A lone lysine sits beside a cluster of three acidic side chains on the strands of this target, a putative signaling protein from Clostridium sp. Our binder is a 65-residue miniprotein with two strands and a helix.

The target, possibly one domain of the full protein: MGRGNVHVAVNISPRQLMAEDFVDIVRTSIEDAGIDPGQIQLEITESVLIESMEDSVRKLSQLRSLGVTLSLDDFGTGYSSLTYLRTLPVDILKIDKSFIDRIHDDVIQLQMVGSIIDLGHTLGLSIVAEGVETKEQLRLLTHFKCDCIQGYIFSRPMSEQDAIDFLASDRI

The starting binder: MRVRIPVPVPVRDEDGEIEWIPELLTFELDDDEDDIAADWARVMRLFKRMQEAARRRVEAARRRR

Predicted complex (target, then binder):
């Protein structure tokens, strides 16, 4: 998030991705709302892909051609295969908070994160680090050229009204 | 359905300077298993409301400078 424009990231469930009309639903929803597709990010996890890789890749490619951004979420928290990562039509790789928590005092963890960032860039992906809480974490991720760094003030879901109240307040 | 919206939030560093970083607002919306289109319409409405609220916050912060 470096541009100041607000975007929305929505997770896609396996049930949604398997629906034959899902791409049309997303297209129609964006059109009816008058929203710029470039402000929409669809998040997938590896588990979404396991049920039917070829069909999933096709639908993800169709979604991407609508102009939306695709991200692979929670990377590093489960079984990850680099072989299929190369074939996925995604734009963003999100590094889970659990990888970020320990980079300040675990040299192997830091090197692993740096290697993931380098790999993502080799594959043409933008890298987002989630859950950055400290200045040291920010400095280390910036050194490895992480593309976007997101904080962690709100770790749990909130109501729409609470979010509106927060945004209307001056609280930091 | 989990919906996440990064909004810019000012953070004061040790030198007293303000730095804007994105923070994630997270929402859990109920899913209708039989009506994906309705679910997505709700997401779009939520996003438009949050987008406007975030714009107002940034504008208000600029005026305070």
């Amino acid at each position: 998030m470096g541009r100041g424009n607000v975007h929305v990231a929505v997770n896609i469930s396996p049930r949604q991705l398997m629906a034959e009309d899902f791409v049309d639903i997303v297209r129609t929803s964006i059109e009816d709302a008058g929203i710029d597709p470039g402000q929409i990010q669809l998040e997938i996890t590896e588990s979404v892909l396991i049920e039917s890789m070829e069909d999933s890749v096709r639908k993800l490619s169709q979604l991407r051609s609508l102009g939306v951004t695709l991200s692979l979420d929670d990377f590093g928290t489960g079984y990850s295969s680099l072989t299929y990562l190369r074939t996925l039509p995604v734009d963003i790789l999100k590094i889970d908070k659990s990888f970020i928590d320990r980079i300040h005092d675990d040299v192997i963890q830091l090197q692993m994160v740096g290697s993931i960032i380098d790999l993502g860039h080799t594959l043409g992906l933008s890298i987002v680090a989630e859950g950055v809480e400290t200045k040291e974490q920010l400095r280390l991720l910036t050194h490895f050229k992480c593309d976007c760094i997101q904080g962690y003030i709100f770790s749990r879901p909130m109501s729409e009204q609470d979010a509106i109240d927060f945004l209307a307040s001056d609280r930091i | 359905m989990r919906v996440r919206i990064p909004v810019p939030v000012p953070v004061r560093d040790e030198d007293g300077e303000i730095e804007w970083i994105p923070e994630l607002l997270t929402f859990e919306l109920d899913d209708d298993e039989d009506d994906i289109a309705a679910d997505w319409a709700r997401v779009m409405r939520l996003f438009k409301r949050m987008q406007e609220a975030a714009r107002r916050r940034v504008e208000a912060a600029r005026r305070r400078r």

Every structure and binding effect here is computed, not measured. Each design makes one or two replacements in the incumbent, the best binder so far.

## Design 1: E14 and E28

E14→F alters a loop residue with no steady target contact, and E28→K a second-strand residue resting on target P157. This variant is predicted to bind less tightly than the incumbent. Neither new residue holds the target, and three first-strand contacts disappear. Losing the P157 contact may contribute, but the replacements are not tested separately.

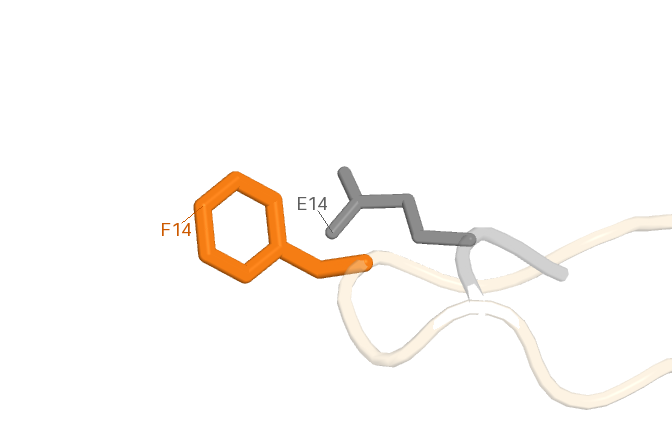
E14→F, with the old binder laid onto the new pose and no target residue near enough to draw; close-ups show old side chains in gray, new ones in orange and target residues in blue. Dashes in these pictures mark polar contacts in a single prediction; the text counts only contacts that most of the models share.

## Design 2: V3 and R4

V3→F and R4→F both change the first strand. V3 touches target V10, while R4 pairs its backbone with target A9 and forms salt bridges to the acidic cluster, E43, D73 and E130, near the lysine, K94. Once both are introduced, the modelled interaction weakens. The pose shifts, F3 adds target V8, and F4 lies against A9, E43 and Q150. A ring with no charge is probably a poor partner for those acids.

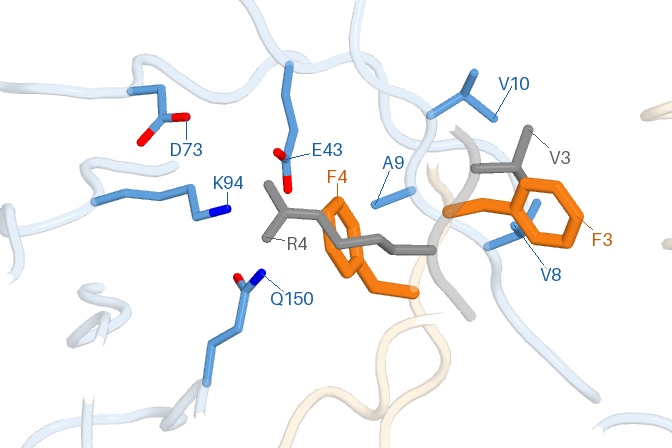
V3→F and R4→F with target V8, A9, V10, E43, D73, K94 and Q150.

## Design 3: E23 and F27

Next come E23→F and F27→Y. E23 hydrogen-bonds to the target backbone at Y152 and I153, and F27 lies along target M158 to E160 and A163. Predicted binding suffers. F23 touches more residues but loses the hydrogen bonds, while Y27 keeps only target M158 and E160. Either loss could be responsible.

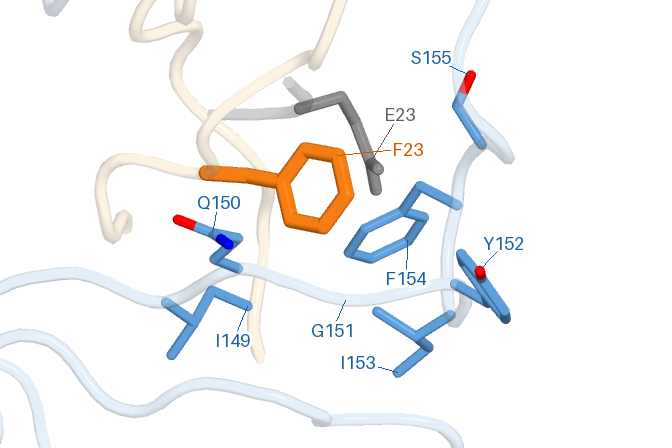
E23→F beside target I149 through S155.

## Design 4: W20 and W40

W20→Y changes a residue with no steady contact. W40→Y changes a helix residue nestled among target V10, F22, I25, V26 and L42. The computed hold is tighter. Y20 still makes no steady contact, while Y40 stays against target F22 and V26 and hydrogen-bonds to Q16. Tyrosine plausibly suits a greasy pocket with a polar rim, though its share of the gain is not isolated. Both replacements carry forward.

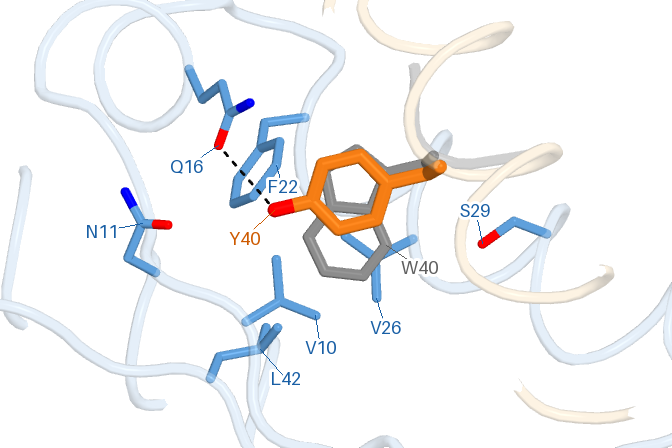
W40→Y among target V10, N11, Q16, F22, V26, S29 and L42.

## Design 5: R2

R2→T replaces a residue whose backbone hydrogen-bonds to target N11. The variant is predicted to bind far less tightly. T2 keeps the backbone pairing, so local contacts hardly explain the size of the drop. Farther away, binder V11 and P22 lose contacts, suggesting that the strands settle differently.

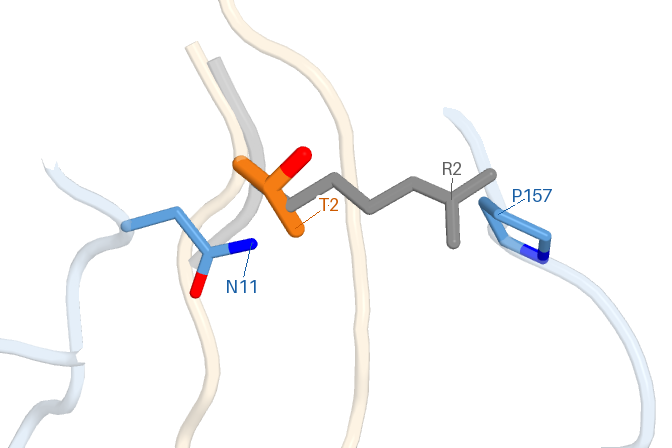
R2→T with target N11 and P157.

## Design 6: P6

P6→T replaces a first-strand proline that leans on target H7. With it, the modelled interaction strengthens. T6 forms a backbone hydrogen bond with H7, and binder V3, R4 and I5 regain contacts. Proline has no backbone NH to donate, so threonine likely lets the strands pair more fully. This becomes the incumbent.

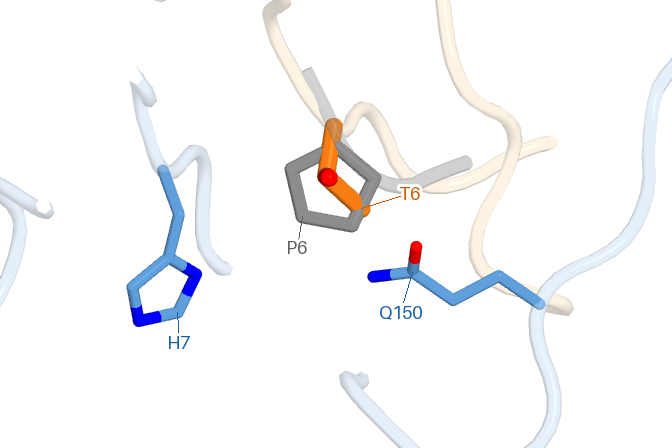
P6→T with target H7 and Q150.

## Design 7: L46

L46→H changes a helix residue lying against target E160. Predicted binding suffers badly. H46 still touches E160, but the pose shifts and binder R4, V7 and V9 each lose a contact. The flat, polar ring may seat the helix less well than leucine does.

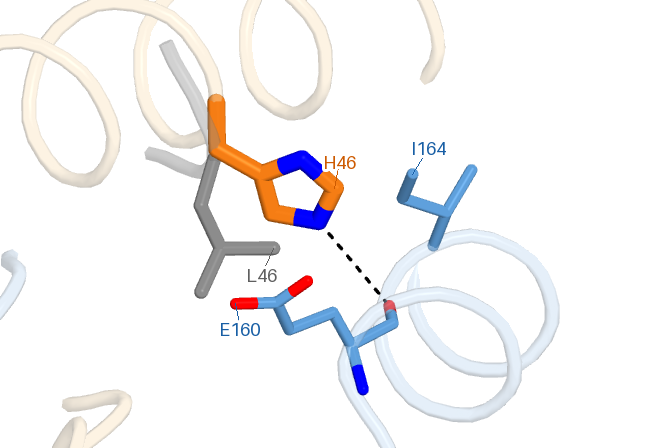
L46→H with target E160 and I164.

## Design 8: I5 and F47

I5→D and F47→Y alter two residues that touch target V8; F47 also meets V6, H7, I35 and Q39. The computed hold is far looser, and the model cannot place the binder reliably, so any new contacts are unknown. Adding a charge and a hydroxyl to a largely nonpolar patch could be costly, but neither can be singled out.

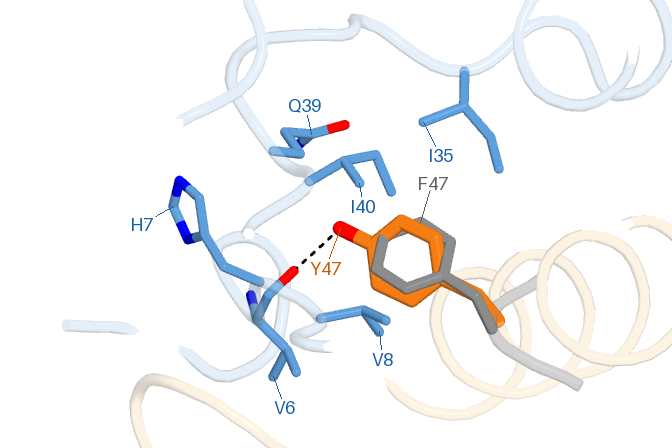
F47→Y with target V6, H7, V8, I35, Q39 and I40.

## Design 9: V9 and R12

V9→W and R12→V replace residues touching target F166 and I172, respectively. This variant is expected to bind less tightly. W9 keeps F166 and reaches target R171 and I172, while V12 has no steady partner. Extra bulk against the target's tail may not make up for losing the arginine.

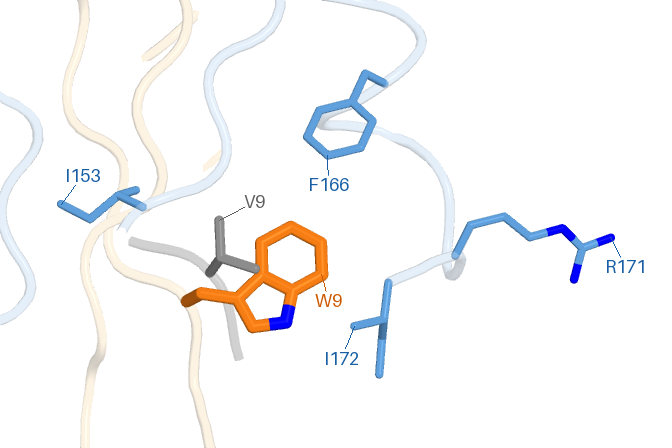
V9→W with target I153, F166, R171 and I172.

## Design 10: R62

R62→E reverses a charge near the end of the helix, where the arginine has no steady contact. Once it is introduced, the predicted interaction strengthens. E62 forms a salt bridge with target R3, which binder Y20 now touches too. An acid probably complements this basic spot better. The replacement is kept.

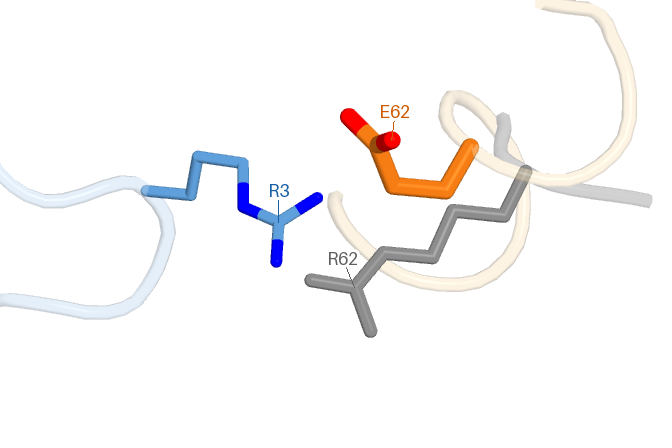
R62→E with target R3.

## Design 11: P8

P8→L replaces a proline resting on target R3 and G4. Modelled binding suffers. L8 touches target M1 and N5 and gains a backbone hydrogen bond to N5, but binder V9 and P10 lose their grip on target F166 and I172. The new bond may come at the expense of the strand's path beyond it.

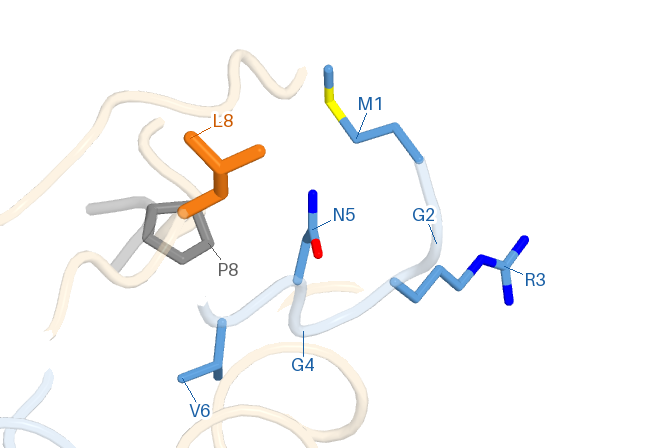
P8→L beside target M1 through V6.

## Design 12: K48

K48→L changes a helix residue that touches target I35 and hydrogen-bonds to the backbone of A33. The computed hold is neither tighter nor looser. L48 keeps only the I35 contact, suggesting that the hydrogen bond is dispensable. The incumbent stays.

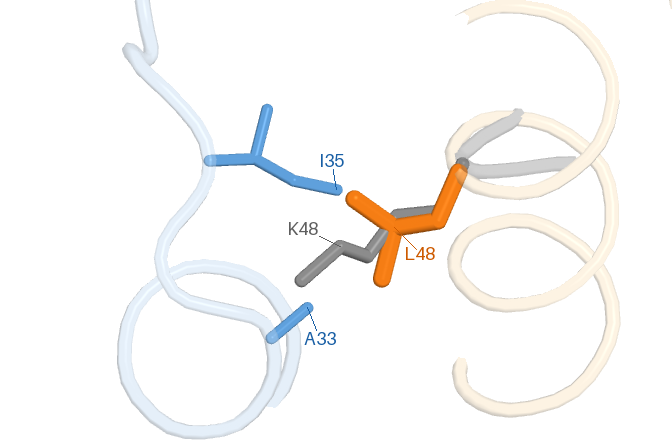
K48→L with target A33 and I35.

## Design 13: T26

T26→W replaces a residue that touches target P157 and pairs its backbone with M158. The variant is predicted to bind about as tightly as the incumbent. W26 retains both interactions and adds target R156. Backbone pairing may matter more here than side-chain size, and T26 stays.

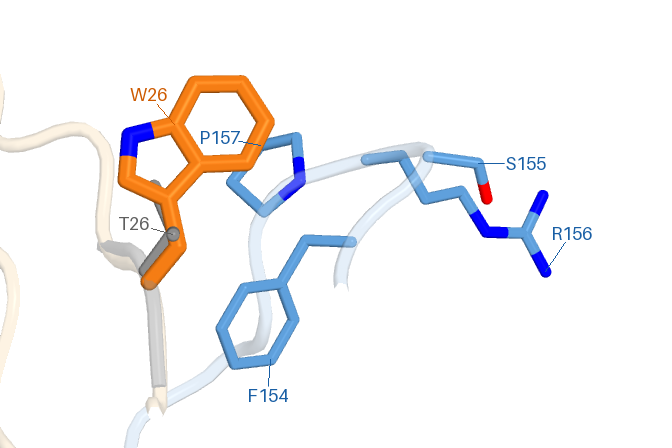
T26→W beside target F154, S155, R156 and P157.

## Design 14: D31 and Q51

D31→E lengthens a loop residue with no steady contact. Q51→R changes a helix residue that touches target V6 and hydrogen-bonds to Q39. Together they strengthen the modelled interaction. E31 only grazes target S13 and Q16, and R51 repeats the glutamine's contacts, which explains little. Elsewhere, binder R2 gains salt bridges to target E43 and D73, a possible source of the improvement. Both replacements carry forward.

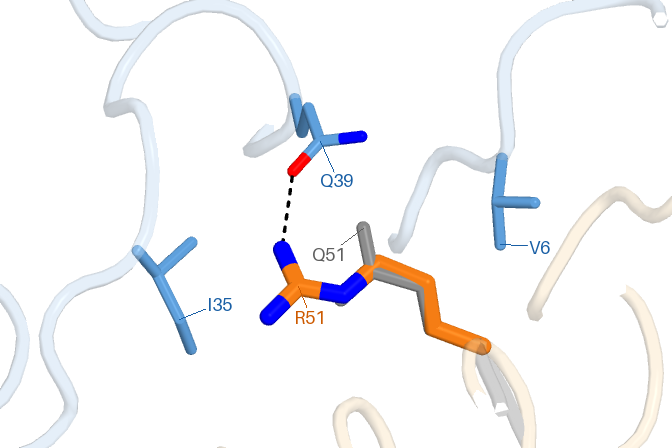
Q51→R with target V6, I35 and Q39.

## Design 15: R12 and A37

R12→Y replaces a residue that just brushes target I172, and A37→V enlarges one against target I25. Predicted binding suffers. Y12 has no steady contact, and V37 still meets I25, while binder E33 and Y40 each lose a contact. Valine may crowd the helix, although both designs that remove R12 also fall behind.

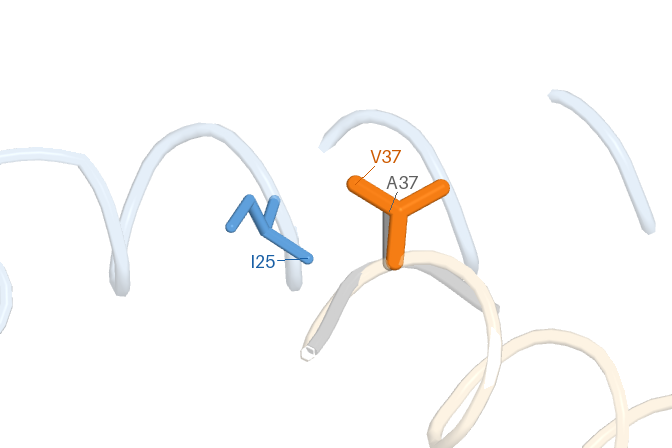
A37→V with target I25.

## Design 16: R4 and K48

R4→A removes the side chain bridging target E43 and E130, and K48→D replaces the one meeting target A33 and I35. The computed hold is looser. A4 keeps only its backbone bond to target A9, D48 makes no steady contact, and binder R2 loses its salt bridges. Leaving the acids unpartnered is a likely cost, as in design 2, though losing the I35 contact may add to it.

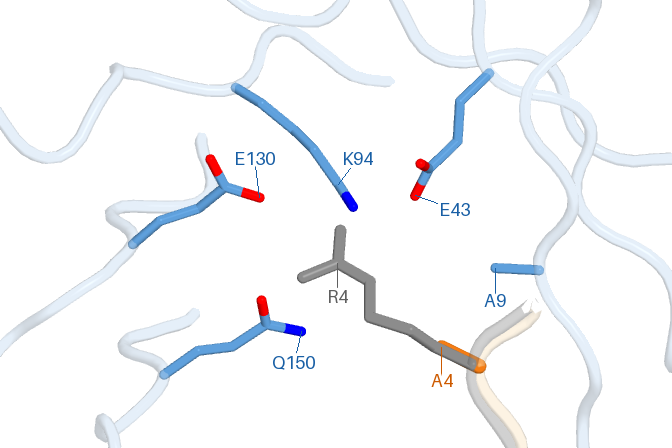
R4→A with target A9, E43, K94, E130 and Q150.

## What the target wants

The overall best is design 14, carrying P6→T, W20→Y, D31→E, W40→Y, Q51→R and R62→E. It is predicted to bind far better than the start, with a confidently modelled interface.

Its sequence: MRVRITVPVPVRDEDGEIEYIPELLTFELDEDEDDIAADYARVMRLFKRMREAARRRVEAAERRR

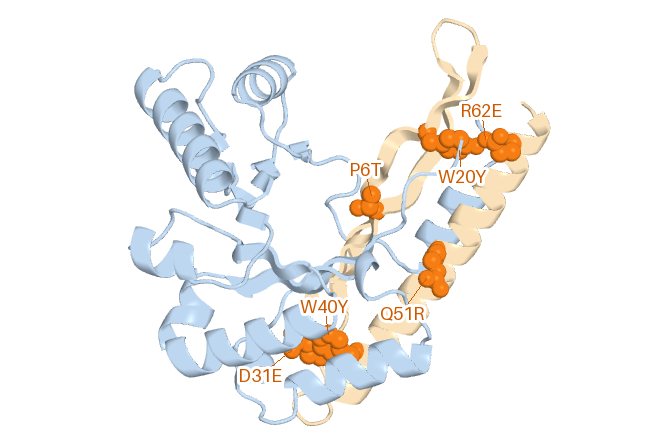
The final complex, with the target pale blue, the binder pale orange and side chains that differ from the start as orange spheres.

The predictions favor a first strand that pairs with target H7, A9 and N11, with threonine over proline at binder position 6. They favor arginines at 2 and 4, facing the target's acids. On the second strand, position 26 pairs with target M158 and accepts either threonine or tryptophan.

On the helix, the favored arrangement puts Y40 between target F22 and Q16, F47 by target V8 and I35, and L46 against target E160. Position 48 accepts lysine or leucine beside target I35. Glutamate is preferred to arginine at 62, near the target's N-terminus, although in the final model it touches M1 and no longer bridges to R3.

The predictions argue most strongly against threonine at 2, histidine at 46, and aspartate at 5 combined with tyrosine at 47. They also discourage replacing P8 with leucine, or adding bulk just to touch more of the target.